# Minibinder design against a DUF2867 domain-containing protein

The binder covers a mostly helical, largely hydrophobic surface, edged by lysines and arginines, on a DUF2867 domain-containing protein from Actinomycetes. All structures and outcomes here come from a prediction model, and real binding may differ.

Target sequence: MRFNDMNFSDGHYVQIPASWDAQEFTHRFLSATPPWVRVIMRVRNRVVQKMGFTVQPATKSTQLEVAVGSSAGPFTFTEVTDEHVIGGHKDKHIEFSSKFVVTAAEEGSTSARGGIETHAQPQSAVGKVYLTCIWPFHKILVPYMLRQVEIKP

Starting three-helix binder: WYRRILRNNDDKAMRKVMRVFLKIFLRVMKKVARAIDDGDEEAIREAARRLANRGEFERRLEKAARSALSNADATTDAEDQEFDEAVQEVLED

Predicted structure:
């Protein structure tokens, strides 16, 4: 079954080192998150925890592990391969998943393409309010965080 | 407007925008949390109806962000303090 396309989805892509597989890309992305963004995420978690959302404890960079069953920020990894990493979250208010993908570089190139593809669907009226409010953060912060790991000329 | 911030990798401008978004987020979630505590399902549904037009909500956020970026001095100490207080509560966890 497909999500309703009127819900929440996007995709963002940048150039990354060709040597990075999807695990490396994901680890670099999550480790490069600016500290002030992490604070924003903690504030969000504290606020929504009272509303029946299931929240994960904040993950310190030294404890970050990109492996099936591990958690990072708001989601838990469910699939890890060389070409992609998938994580998600499901509770009574929302369901979402993000897929970190790496596309093979051209032969001889030092860069490849890395991206994040996210789909989310509300499961309740509370979830709809939350996702509507948080989505503008997502649309702007994800590309911003991707620029922190992209290859620069 | 935010494309320029991304292109320039402007961390200061990005923080200003996210501060505005966070304030609006907290205001909305506080109202919903109160409605949950009161068992007021109609208030929850009303909040969802008001946000049904995602484009309109995003335009409201854009306007607030543009105002904050244009008038750095118009970001009052009270607004900064609310954000700082929320941050401090997180840091005390």
């Amino acid at each position: 079954m497909r999500f309703n396309d009127m819900n929440f989805s996007d995709g963002h892509y940048v150039q990354i080192p060709a040597s990075w597989d999807a695990q490396e890309f994901t680890h670099r992305f999550l480790s490069a998150t600016p500290p002030w963004v992490r604070v924003i995420m903690r504030v969000r978690n504290r606020v929504v925890q009272k509303m029946g959302f299931t929240v994960q404890p904040a993950t310190k960079s030294t404890q970050l592990e990109v492996a099936v069953g591990s958690s990072a920020g708001p989601f838990t990894f469910t699939e890890v391969t060389d070409e992609h990493v998938i994580g998600g979250h499901k509770d009574k208010h929302i369901e979402f998943s993000s897929k970190f993908v790496v596309t093979a570089a051209e032969e001889g190139s030092t860069s490849a393409r890395g991206g994040i593809e996210t789909h989310a669907q509300p499961q309740s009226a509370v979830g709809k309010v939350y996702l509507t409010c948080i989505w503008p953060f997502h649309k702007i912060l994800v590309p911003y965080m991707l620029r922190q790991v992209e290859i620069k000329p | 407007w935010y494309r320029r911030i991304l292109r320039n990798n402007d961390d200061k401008a990005m923080r200003k925008v996210m501060r505005v978004f966070l304030k609006i987020f907290l205001r909305v979630m506080k109202k919903v949390a109160r409605a949950i505590d009161d068992g007021d399902e109609e208030a929850i549904r009303e909040a969802a109806r008001r946000l049904a037009n995602r484009g309109e909500f995003e335009r409201r956020l854009e306007k607030a962000a543009r105002s904050a970026l244009s008038n750095a001095d118009a970001t009052t100490d009270a607004e900064d303090q609310e954000f700082d207080e929320a941050v401090q509560e997180v840091l005390e966890d």

Substitutions are always in the binder, and the residues they contact belong to the target.

## Trial 1

L6P/D11E/A52S changes a loop leucine touching target P143, Y144 and R147, a helix 1 aspartate hydrogen-bonded to W36 and Y144, and a helix 2 alanine grazing K128. The modelled interaction gets stronger, and all three are carried forward. Binder E11 keeps the W36 bond, S52 bonds to K128, and P6 has no steady contact. No single substitution can be credited.

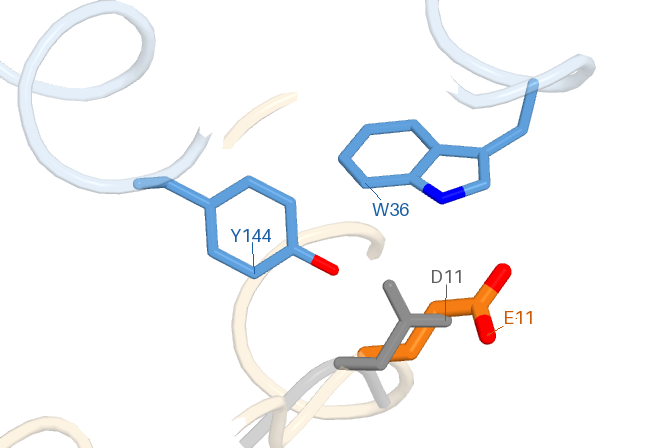
D11E beside target W36 and Y144, with the old side chain gray, the new one orange and target residues blue. Only one of the repeated predictions is pictured each time, with dashes for its possible hydrogen bonds; the text counts only contacts that most of the models share.

## Trial 2

E11K/F57R/E58G replaces the glutamate bonded to target W36 and two helix 3 residues: a ring against T132 and C133, and the salt-bridge partner of K139. The variant ranks far worse than the best design so far. The binder shifts, K11 touches W36 without bonding, and positions 57 and 58 disengage. Lysine cannot accept a hydrogen bond from tryptophan, which may contribute.

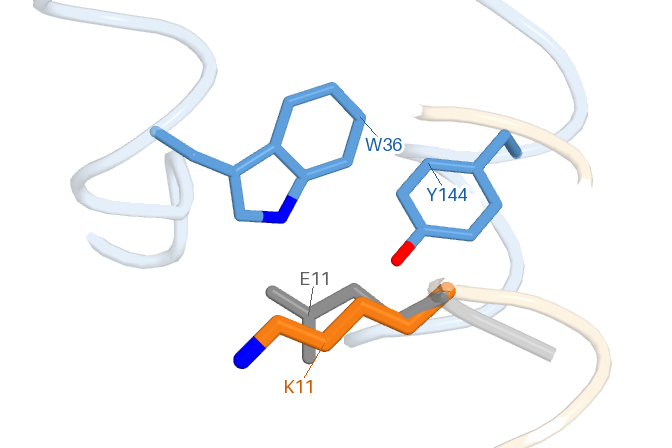
E11K with target W36 and Y144.

## Trial 3

In N9G/M18L/E92N, only the helix 1 methionine starts with steady contacts, among target W36, I40, F137, I140 and L141. The ranking hardly moves, and the set is dropped. Leucine keeps all but I140, suggesting that another aliphatic side chain can serve here.

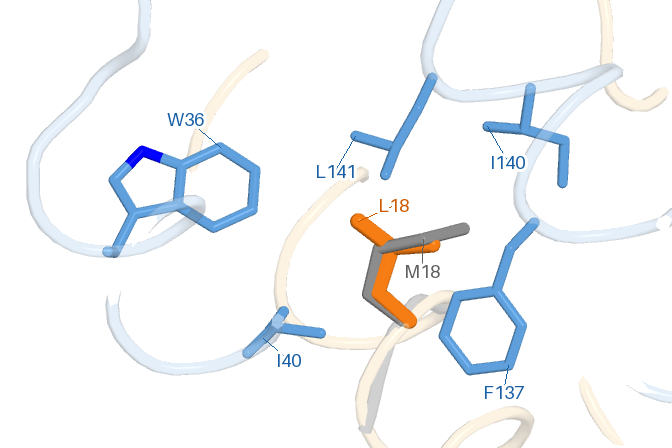
M18L among target W36, I40, F137, I140 and L141.

## Trial 4

S52I/F57Y/L61A/D93E alters, respectively, a hydrogen bond to target K128, contacts with T132 and C133, a contact with P136, and a salt bridge to K50. The result is far inferior by the score. Both polar links go, while binder Y57 and A61 touch P136. The added hydroxyl or smaller alanine may fit this patch poorly.

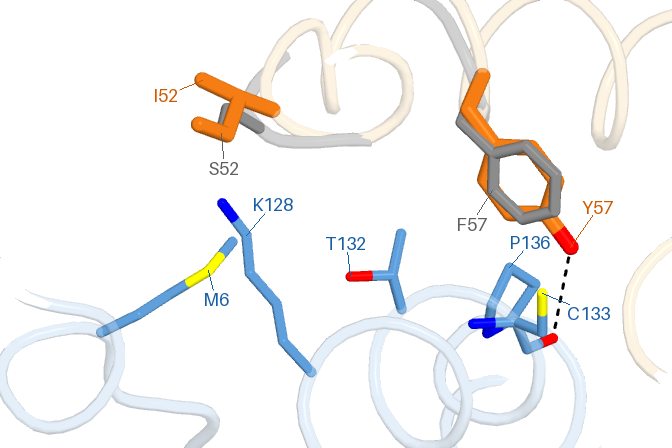
F57Y and S52I with target M6, K128, T132, C133 and P136.

## Trial 5

K23I/S52A/S70D/A72D changes the serine bonded to target K128 and three residues outside the interface. Predicted binding is about the same, and nothing is kept. Alanine cannot make that bond, so the bond probably matters little.

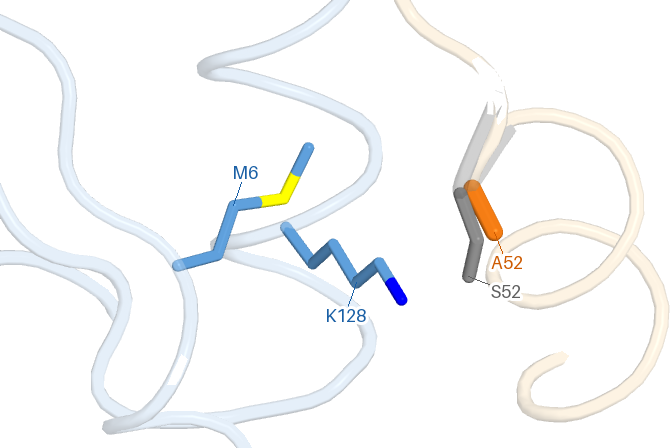
S52A near target M6 and K128.

## Trial 6

E11H/A33P/E58Q replaces the partners of target W36 and K139, plus a helix 1 alanine grazing M51. This is predicted to impair binding severely. Binder H11 bonds to Y144 instead of W36, P33 rests on M51, and Q58 trades the salt bridge for contact with P136. The lost polar links and a helix-straining proline are all plausible causes.

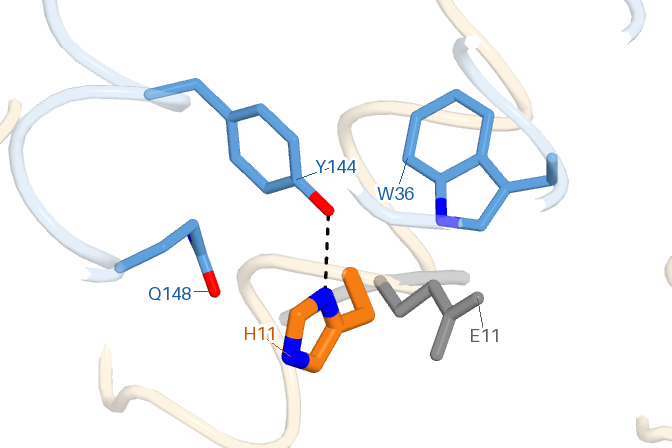
E11H with target W36, Y144 and Q148.

## Trial 7

E11N/I44V/E58Q/E92I changes the same two glutamates, a helix 2 isoleucine on target A125 and V126, and a free tail residue. The design ranks worse. Binder V44 keeps both contacts and Q58 touches K139 without a salt bridge. N11 loses W36, perhaps because a short, neutral amide holds the indole less well.

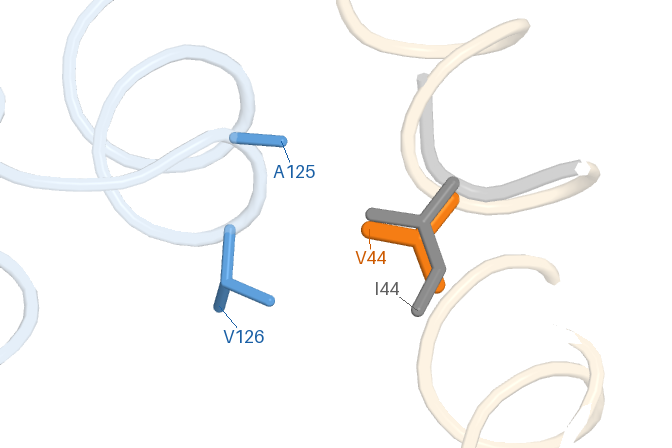
I44V against target A125 and V126.

## Trial 8

L22M/V28I/A47I/E85Q involves helix 1 residues on target V43 and C133, a helix 2 alanine just reaching V129, and a glutamate without contacts. The set is expected to enhance affinity and becomes the best design so far. Binder M22 now lies against I40 and F137, I28 stays on C133, and I47 engages V129. Fuller hydrophobic packing may outweigh several lost contacts, including the bond to K128.

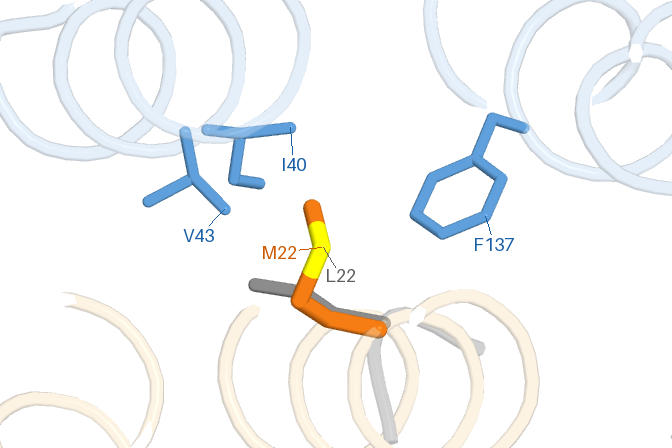
L22M with target I40, V43 and F137.

## Trial 9

R7D/K23L/D37R changes a loop arginine close to target R147 and two helix 1 residues without steady contacts. The variant is level by the score and is set aside. Binder D7 removes the like-charge pairing but only grazes R147, so that repulsion seems to cost little.

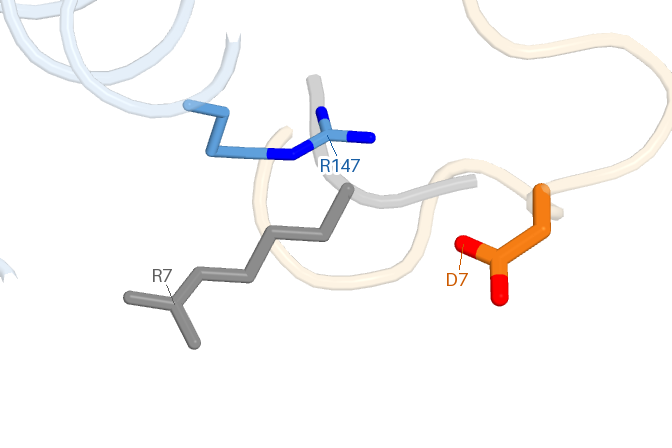
R7D near target R147, with the old binder laid onto the new pose.

## Trial 10

I47Y/S52Q/F83W enlarges residues that rest on target V129, brush M6 and K128, and cover V39 and I40, respectively. The modelled interaction barely changes, and none is kept. Both new rings make only glancing contact, so the extra bulk apparently adds no useful packing.

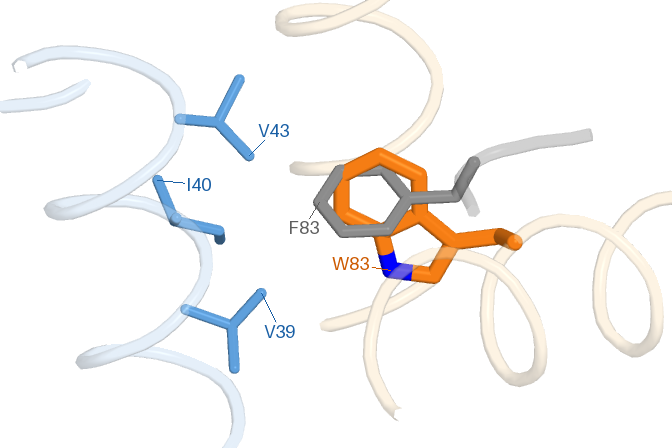
F83W with target V39, I40 and V43.

## Trial 11

F21Y/I36V/V87I/L91M alters helix 1 residues on target P136, F137, I140 and M51, and helix 3 residues on V39, V43 and R46. It ranks about the same and is not adopted. Binder V36 loosens from M51, but the other three keep their partners, probably because the substitutions are conservative.

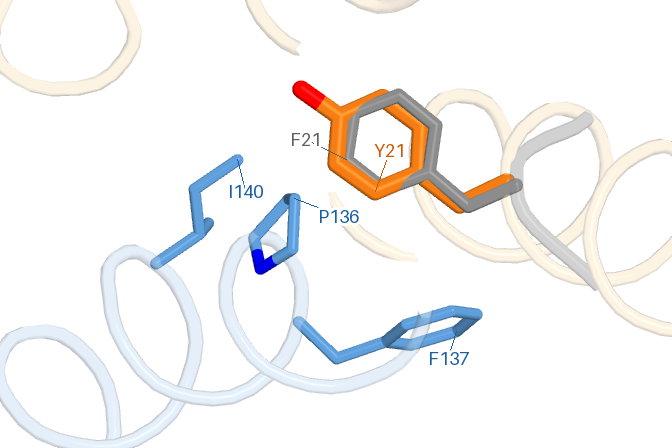
F21Y against target P136, F137 and I140.

## Trial 12

E11N/R15K/I28M/R54I replaces two neighbours of target W36, a residue on C133, and an arginine that touches M6 and F8 and bonds to the N7 backbone. The modelled interaction gets much weaker. Binder M28 and I54 keep their packing, though the N7 bond goes. N11 and K15 scarcely reach W36, a likely part of the loss.

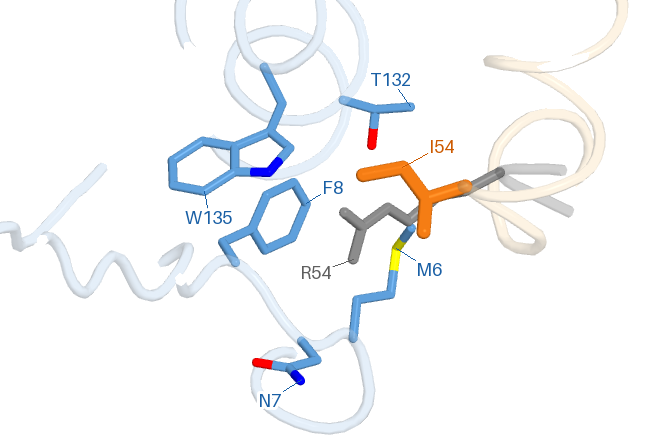
R54I with target M6, N7, F8, T132 and W135.

## Trial 13

R15I/L51W/S52D changes the arginine on target W36, a helix 2 leucine on V129 and T132, and the serine near K128. A large reduction in affinity is expected. Yet binder I15 and W51 keep their partners, and D52 gains a salt bridge to K128. The contacts explain little, though binder V32 leaving V129 could reflect crowding by tryptophan.

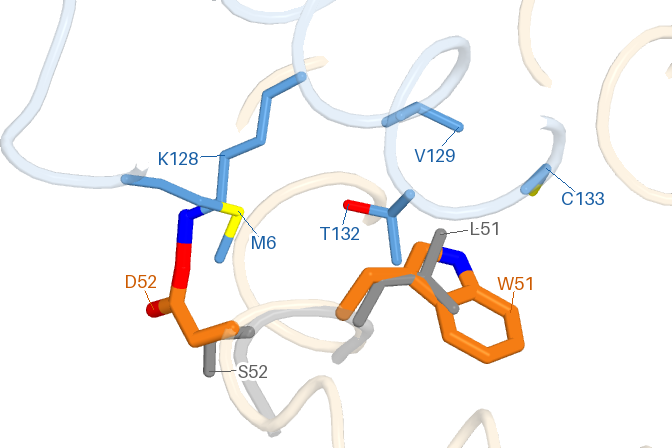
L51W and S52D with target M6, K128, V129, T132 and C133.

## Trial 14

M14W/M18L/E58Y replaces two methionines in the patch around target W36 and I140, and the glutamate paired with K139. Predicted binding holds steady, and the set is not kept. Binder W14 leaves W36 but retains I140 and Y144, while L18 keeps every partner. Y58 touches P136 and bonds to the T132 backbone, so the salt bridge appears replaceable.

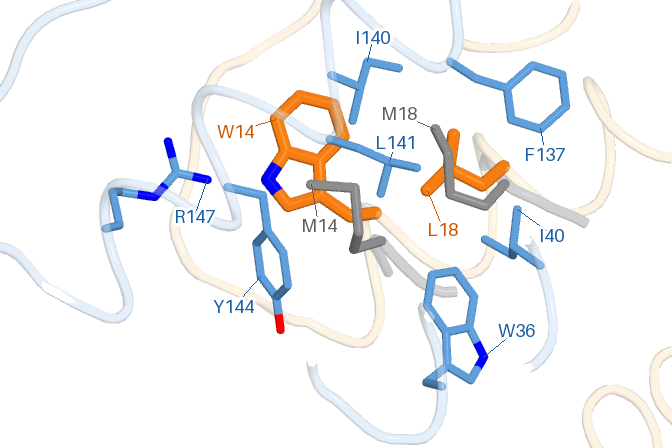
M18L and M14W with target W36, I40, F137, I140, L141, Y144 and R147.

## Trial 15

R7Y/F25P/M29W/E89Q changes the arginine near target R147, a glutamate without contacts, and two central helix 1 residues. Binder F25 covers Y130, C133, I134 and F137, while M29 covers V47, M51, V129 and Y130. The design ranks far worse. Although Y7 engages R147, P25 loses Y130 and I134, and W29 loses V129 and Y130. Proline probably leaves a cavity and distorts the helix.

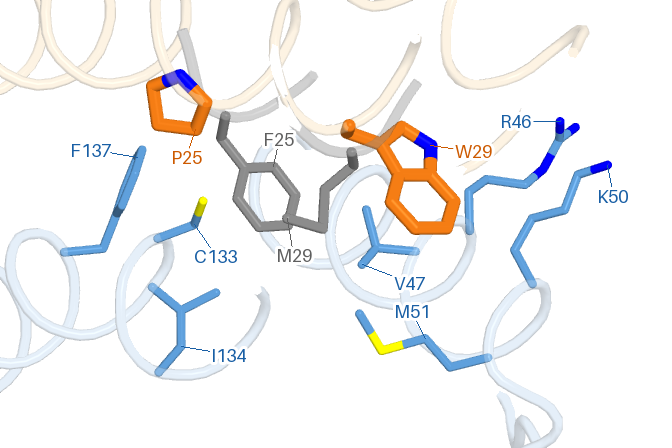
M29W and F25P with target R46, V47, K50, M51, C133, I134 and F137.

## Trial 16

M29K/R49N/S52N/F57H alters that same methionine, two helix 2 residues brushing target M1, M6 and K128, and the ring on T132 and C133. By the score, it is far inferior. Binder K29 loses V129 and Y130 and sits near target K50, while H57 only grazes T132. Polar side chains likely suit these hydrophobic sites poorly.

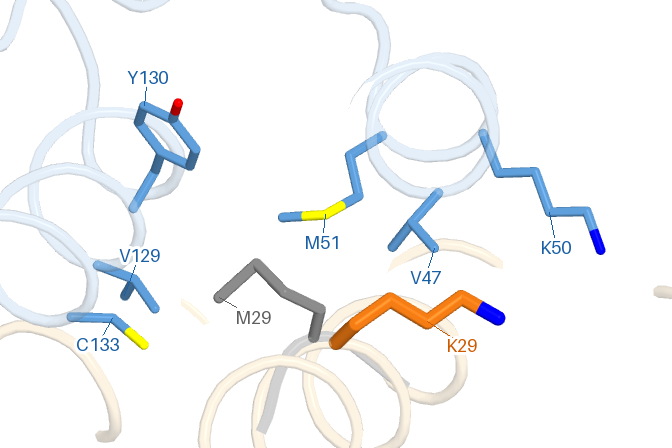
M29K with target V47, K50, M51, V129, Y130 and C133.

## Trial 17

P6W/M22P/L51M changes a proline whose backbone bonds to target R147, the methionine on I40 and F137, and the leucine on V129 and T132. Binding is predicted to suffer greatly. Binder W6 and M51 add P143 and C133, respectively, but P22 loses most of its packing and neighbouring F21 leaves P136 and I140. Proline within helix 1 is the likeliest cause.

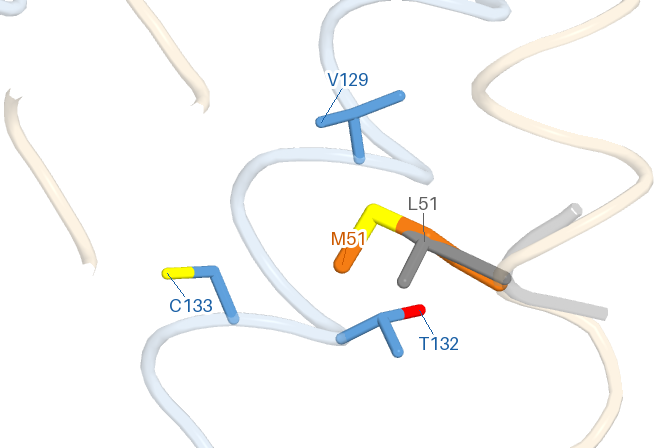
L51M against target V129, T132 and C133.

## Trial 18

R7D/R54P/F83A/V90T replaces the arginines by target R147 and N7, and helix 3 residues on V39, I40 and V47. The ranking is essentially unchanged, and the set is dropped. Binder P54 loses the N7 bond but touches M6, F8 and T132. The other three disengage, suggesting that their contacts are peripheral.

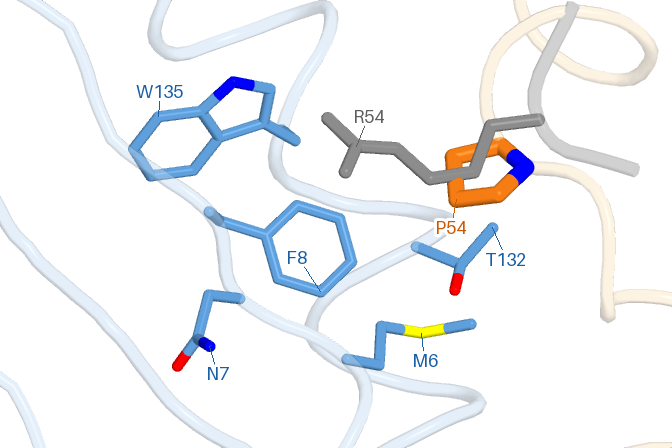
R54P with target M6, N7, F8, T132 and W135.

## The resulting design

The overall best comes from trial 8, carries L6P/D11E/L22M/V28I/A47I/A52S/E85Q, and ranks far better than the start, with a confidently predicted interface.

Final sequence: WYRRIPRNNDEKAMRKVMRVFMKIFLRIMKKVARAIDDGDEEAIREIARRLSNRGEFERRLEKAARSALSNADATTDAEDQEFDQAVQEVLED

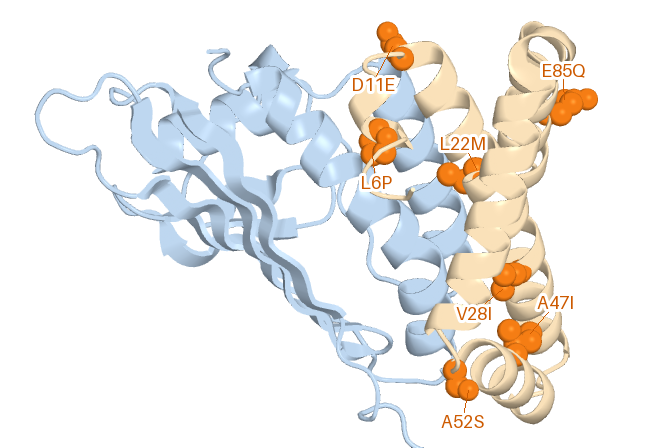
The final complex, with the target pale blue, the binder pale orange and side chains that differ from the start as orange spheres.

## What this target wants from a binder

The predictions favor an unbroken hydrophobic face on helix 1. Binder M14, M18, F21, M22, F25, I28 and M29 span the target helices bearing W36 and F137, supported by I47, L51 and F57. They also favor a carboxylate at binder position 11 that hydrogen-bonds to target W36. Leucine at 18 and tyrosine at 21 are tolerated, while the polar links to target N7, K128 and K139 appear dispensable or replaceable.

The predictions disfavor sets with proline in helix 1, lysine or tryptophan at 29, a more polar residue at 57, a replacement for L51 or R15, or loss of the carboxylate at 11. Because substitutions always come in groups, each of these preferences is an inference.